Side-chain replacements in a nanobody designed against a Hymenobacter lipocalin-like protein

The target, a lipocalin-like domain-containing protein from Hymenobacter (possibly one domain of it): MKYLYTTSLLSAALLLTSCGKDSPQPEPQLQGRWHAVSNTAYNFSASGQLISQEETPDNSYYLVITPDSMHYRDIRDGNSWGSNAYTRQGQEISYGRARATIIELTDHTLSLRFQDTGRTPGMPYQEVEDHYSR

The starting nanobody: QVQLQESGGGLVQAGGSLRLSCAASGRISYPNILGWYRQAPGKERELVATITERGSTDYADSVRGRFTIARDNAKNTVYLQMNSLNPEDTAVYYCNAYVWEPPFRGQDDYWGQGTQVTVSS

Here is the predicted structure of the unmutated complex.
Amino acid sequence: MKYLYTTSLLSAALLLTSCGKDSPQPEPQLQGRWHAVSNTAYNFSASGQLISQEETPDNSYYLVITPDSMHYRDIRDGNSWGSNAYTRQGQEISYGRARATIIELTDHTLSLRFQDTGRTPGMPYQEVEDHYSR
Amino acid sequence: QVQLQESGGGLVQAGGSLRLSCAASGRISYPNILGWYRQAPGKERELVATITERGSTDYADSVRGRFTIARDNAKNTVYLQMNSLNPEDTAVYYCNAYVWEPPFRGQDDYWGQGTQVTVSS
């Protein structure tokens, strides 16, 4: 199981020990060019019950993450699909009216889970986790 | 952008059946939920049924067992089969698409203009 890492709890324990130079592992960089691989839609009923989890292959675009923005580009010709500003605090990203959580970030993989913080209450909704590679 | 157009509404006697169709212009290429909502005079719009890309459904209790939602992804069309209709089903029925679109990654709702269903006693 991937969550046997308990990385979140170990991160809290690391704050109680010395955080210093000579870290044994450099942190993977969020910035860069990321190719879309797939997305996972978490589908919820109006009452908030998870009704399905549906993964779909999607390699139609790539994402360019700069220090302050994310840029979506068509894989075929590089045409812009648009961009939006973001800020990051730990594993949480503010991205327009949405919030994203970094679910996985390595040197070669990125998964971002988006929640619409402005959604209409009482309607069915999705959270979408985008999966990237480089 | 997605544009939705409903058809199939009309007048029907109690106990009868109708099938509503909703065609989307273009292809919905992002994760989405398609659905039907209805609004009776003097009431708030309420959920009737939803369906995910792979066919998982959710129904309002008042229509469960009588109504069936289905979708044809190749035609970008969602259907509502309505059986055992009663006068309380009289309403304007709206098609809805709930879609996540880059770059904004927020909820984006598209609504049809509605089709009237009238069930006479």

The site lay mainly on the target's strands. The nanobody's CDR1 sat near target N39, V128 and P124 to Q126, and CDR2 near target N43 and E54. CDR3 reached across a surface including target Y72, W81, Y95, F114 and D116. Residues are numbered sequentially along each chain, without an antibody numbering scheme, and every replacement was in the nanobody. All structures and binding outcomes here were computed, and none was tested by experiment. The starting design served as the first lead.

The first trial combined P31S and I33Y in CDR1, and computed binding went down sharply. P31 had rested against target N39 and V128, and I33 against target P124, Y125 and Q126. The variant could not be placed reliably on the target. Losing the rigid proline or crowding the surface with tyrosine could each have been responsible.

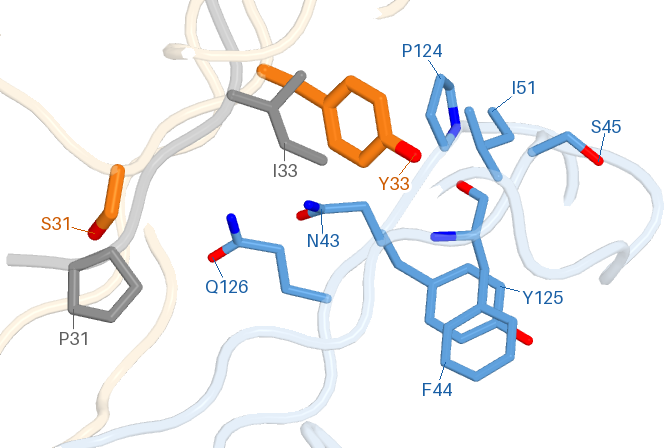
P31S and I33Y near target P124, Y125 and Q126, with old side chains gray, new ones orange and target residues blue. The close-ups each come from a single predicted structure, whose polar contacts are dashed; only those that persist from model to model count as bonds in the text.

The next trial paired T52Q in CDR2 with F104H in CDR3, giving a design much less likely to bind, by the model. The longer glutamine still lay against target N43, but hydrogen-bonded to target S52 instead of E54, and the backbone bond from nanobody R54 to target E54 disappeared. Position 104 only grazed the target with either ring. A disturbed CDR2 was a plausible cause, although the histidine could not be excluded.

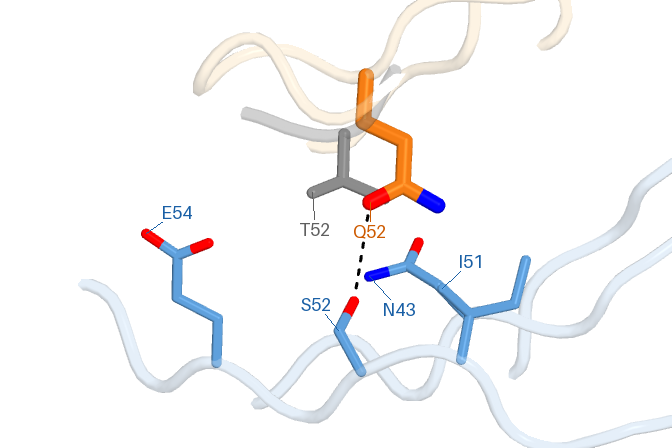
T52Q beside target N43, S52 and E54.

With R105Y in CDR3, computed binding stayed about level, and the lead was unchanged. Arginine had formed a salt bridge with target D130, a hydrogen bond to Y61 and packing contacts with Y95 and F114. Tyrosine kept the packing and offered D130 a neutral hydrogen bond, which suggested that a positive charge was dispensable here.

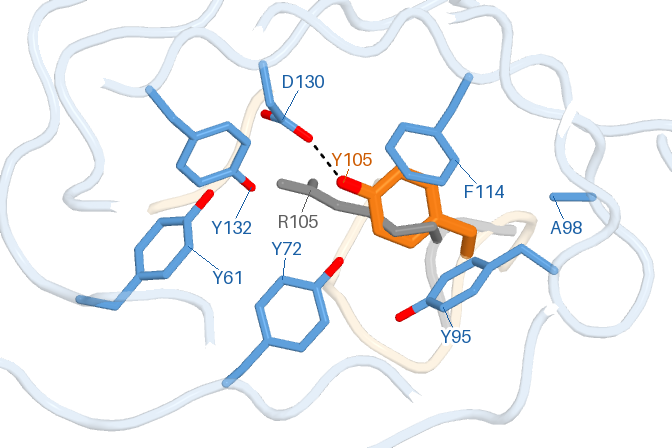
R105Y among target Y95, F114 and D130.

S56A in CDR2 made the nanobody more likely to bind, by the model, and the variant became the current lead. Serine and alanine alike made only glancing contact with target I51, S52 and E54, so the contacts did not explain the gain. Removing a hydroxyl can lower the cost of shedding water, but that remained conjecture.

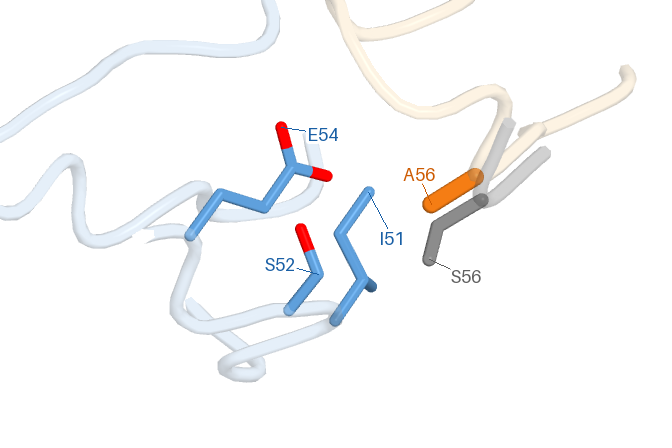
S56A near target I51, S52 and E54.

When P31L was tried together with W100V in CDR3, computed binding fell far below that of the current lead. Leucine lost the proline's hold on target N39, A41 and V128. Tryptophan had spread over target F114, Q115, D116, Q126 and V128, whereas the small, branched valine reached only Q126. Both positions gave up packing, so their shares of the loss could not be separated.

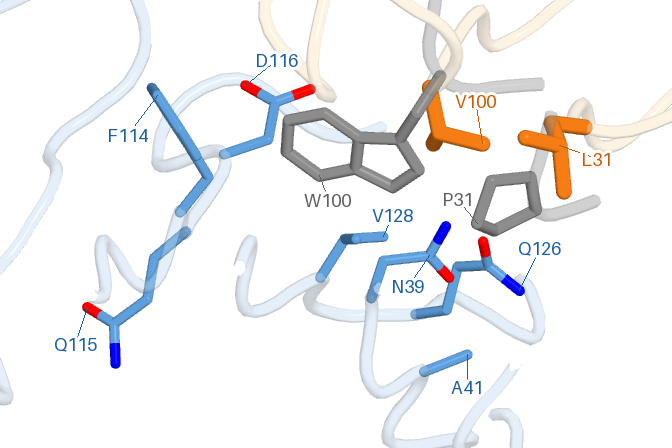
P31L and W100V with target N39, A41, F114, Q126 and V128.

W100F alone left the design about as likely to bind, by the model, and was not carried forward. Phenylalanine covered the same target residues as tryptophan. A single flat aromatic ring therefore appeared sufficient, without the extra area or hydrogen-bonding nitrogen of the indole.

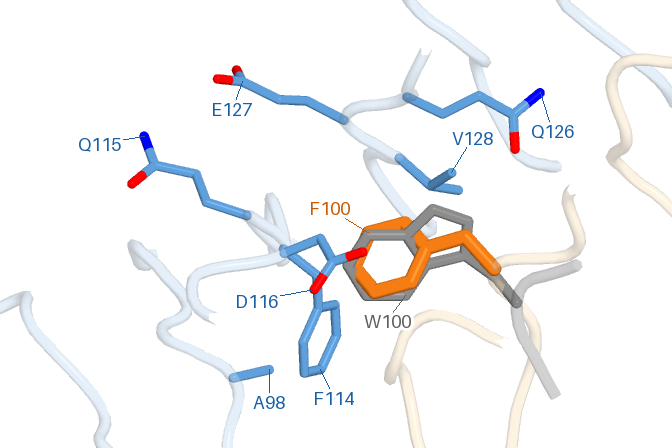
W100F against target F114, D116, Q126 and V128.

Computed binding went down with D58S in CDR2. Aspartate had only brushed target S45, A46 and I51, and serine made no lasting contact. So little lost contact hardly accounted for the decline, and the aspartate may have mattered through its charge or the local shape of the nanobody.

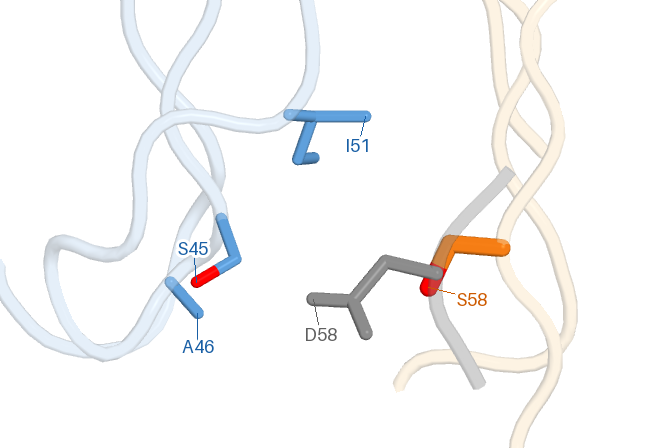
D58S near target S45, A46 and I51.

A trial of Y30M with P31G in CDR1 left the design far less likely to bind, by the model. Neither tyrosine nor methionine at position 30 engaged the target steadily, and glycine gave up the proline's packing on target N39, A41 and V128. Glycine also frees a backbone that proline restrains, which may have loosened the loop. Every variant lacking P31 had fared badly, though each carried another replacement.

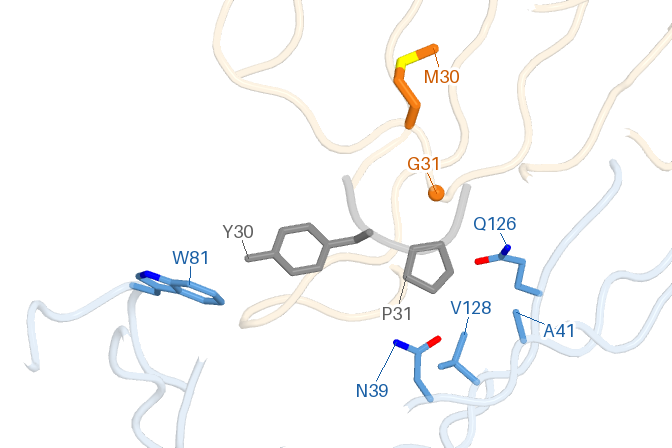
Y30M and P31G with target N39, A41 and V128.

D58G, combined with N96G at the base of CDR3, brought a steep drop in computed binding. The original residues had been marginal at the interface, D58 near target S45, A46 and I51, and N96 near target M123. Yet no dependable complex emerged for the variant. The glycines may have weakened the structure supporting the loops, which direct contacts would not reveal.

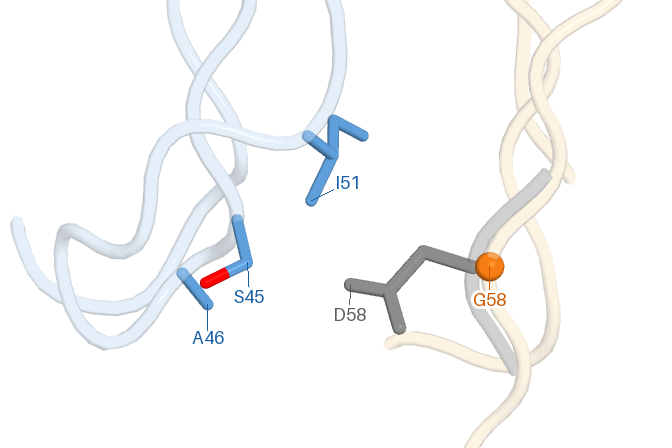
D58G near target S45, A46 and I51, with the variant laid onto the earlier design's pose.

E53S in CDR2 and D109N in CDR3 were then tried together, and computed binding went up. Both were kept in the current lead, alongside A56. E53 had placed a negative charge close to target E54, while serine was neutral and only skimmed it. Position 109 stayed peripheral, near target M123. Nanobody P31 gained packing on target Q126, and D58 on target I51. Relief of charge repulsion was a reasonable explanation, but neither replacement was tested alone.

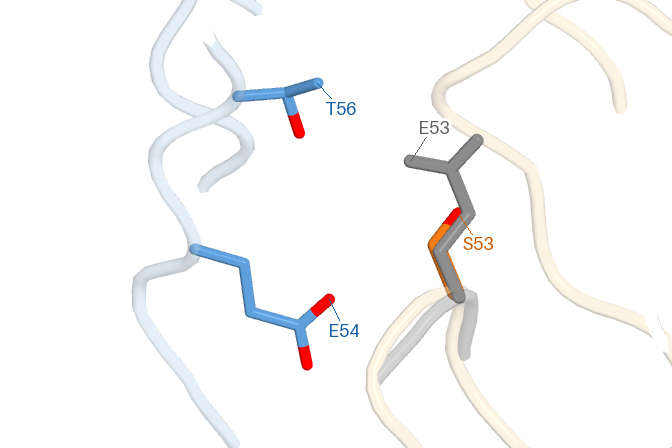
E53S beside target E54 and T56.

N32L in CDR1 made binding less likely, by the model. Both side chains lay just at the edge of target Q126, and the contacts offered no clear reason for the loss. Asparagine often steadies a turn through hydrogen bonds that a leucine side chain cannot make, and it may have done so here.

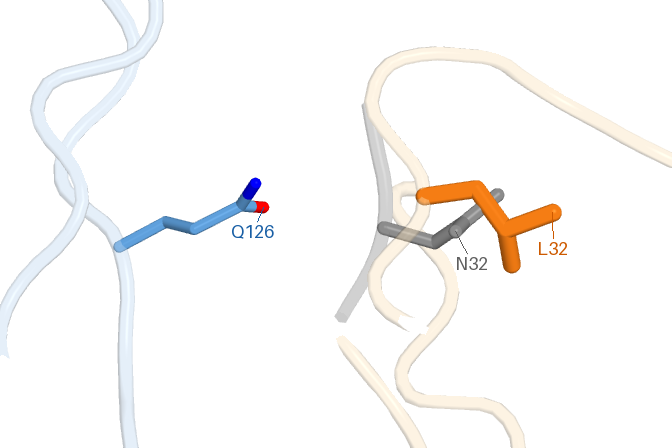
N32L beside target Q126.

With Q107F in CDR3, computed binding rose, and this variant became the current lead. Glutamine had lain against target D116 and hydrogen-bonded to the backbone of G118. Phenylalanine traded that bond for broad packing over target A98, F114, Q115, D116, Q126 and V128. Meanwhile, nanobody R105 left target Y95 and F114 and came close to the like charge of target R97. Covering this partly hydrophobic patch with a ring apparently outweighed those costs.

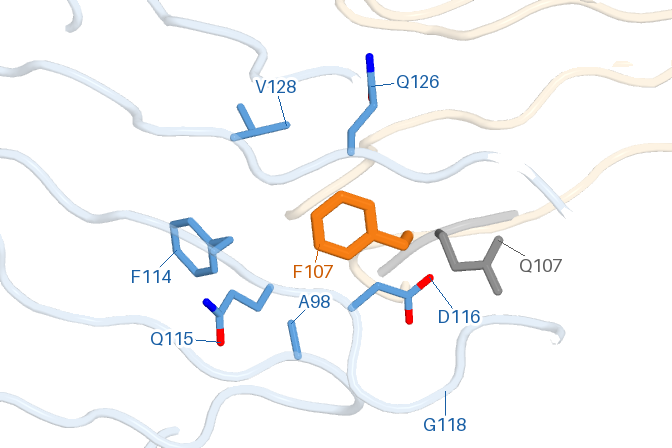
Q107F with target A98, F114, D116, Q126 and V128.

The reversion A56S, paired with P102F in CDR3, left computed binding essentially unchanged, and neither was adopted. Position 56 kept its faint contacts. P102 had packed on target Y72, with backbone hydrogen bonds to N84 and Y95. Phenylalanine lacked those bonds but nestled among target Y61, Y72 and W81. Since alanine had earlier outperformed serine at 56, opposing effects may have cancelled.

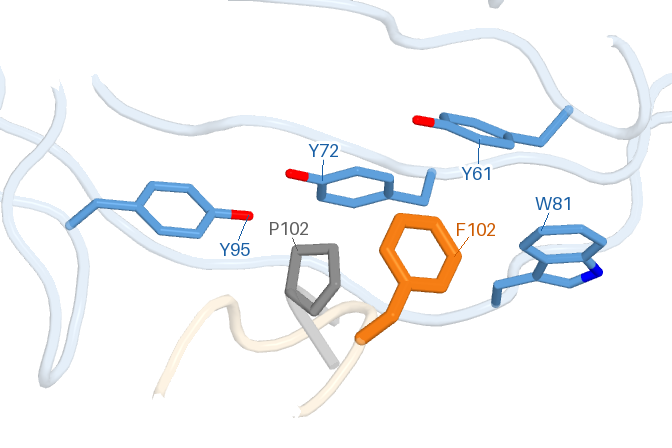
P102F among target Y61, Y72, W81 and Y95.

T52I with R54K in CDR2 produced a design less likely to bind, by the model. Lysine preserved the arginine's contacts with target E54 and the backbone of E55. Isoleucine still packed on target N43 but had no hydroxyl to bond with E54. That lost bond, also missing with T52Q, was the more evident suspect, although neither trial isolated it.

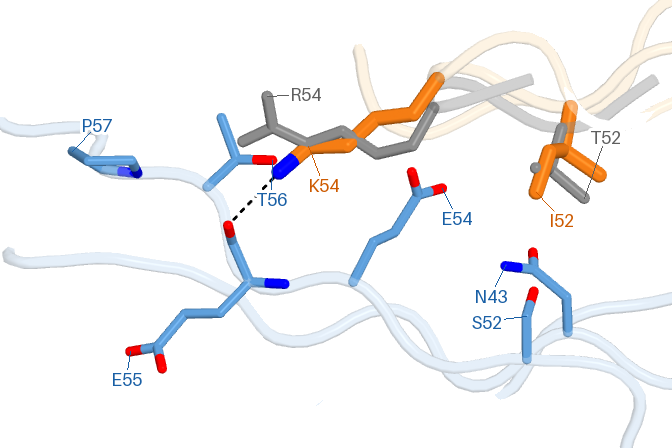
T52I and R54K with target N43, E54 and E55.

F107L lowered computed binding greatly. Leucine retained only target D116 from the wide patch that phenylalanine had covered. Nanobody R105 regained packing on target F114 and a salt bridge with D130, but this did not compensate. As both glutamine and leucine fell short, the breadth and flatness of the ring seemed to matter more than hydrophobicity alone.

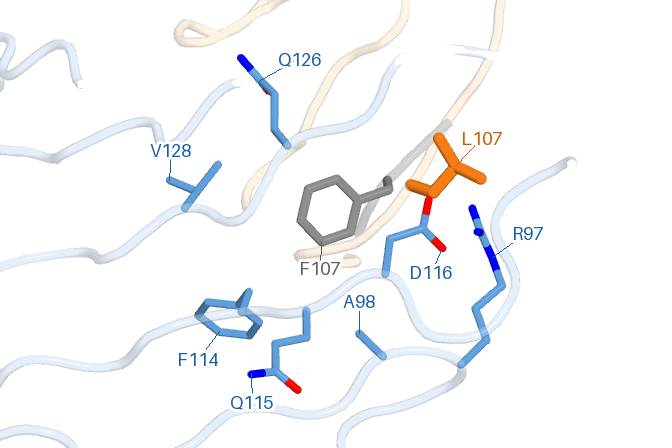
F107L with target A98, F114, D116 and V128.

The best design overall carried E53S, S56A, Q107F and D109N. It had a confidently predicted interface and was far more likely to bind than the starting nanobody, by the model.

Its sequence was: QVQLQESGGGLVQAGGSLRLSCAASGRISYPNILGWYRQAPGKERELVATITSRGATDYADSVRGRFTIARDNAKNTVYLQMNSLNPEDTAVYYCNAYVWEPPFRGFDNYWGQGTQVTVSS

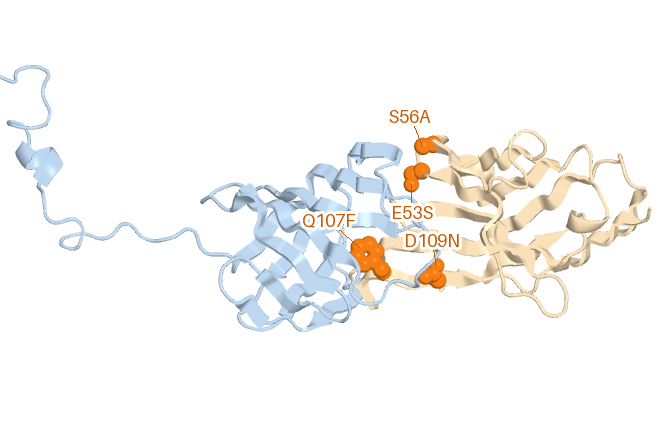
The final complex, with the target pale blue, the nanobody pale orange and side chains differing from the start as orange spheres.

For this target, the predictions favored aromatic coverage of the patch around F114, Q126 and V128, with phenylalanine at nanobody position 107 and tryptophan or phenylalanine at 100. Nanobody P31, I33 and Y98 packed along the adjoining stretch from target P124 to V128, while P102 and P103 met target Y72, and framework Y37 and W111 met target M123. Near target E54, the favored arrangement was a hydrogen-bonding threonine at 52, a small neutral residue at 53, the backbone bond from 54 and alanine at 56. Position 105 tolerated tyrosine in the starting design.

The predictions argued against leucine at 107 and for keeping N32 and D58, despite their modest contacts. On the weaker evidence of paired replacements, they also discouraged removing P31, enlarging I33, shrinking W100 to valine, substituting glycine at 58 and 96, and placing an acidic side chain beside target E54.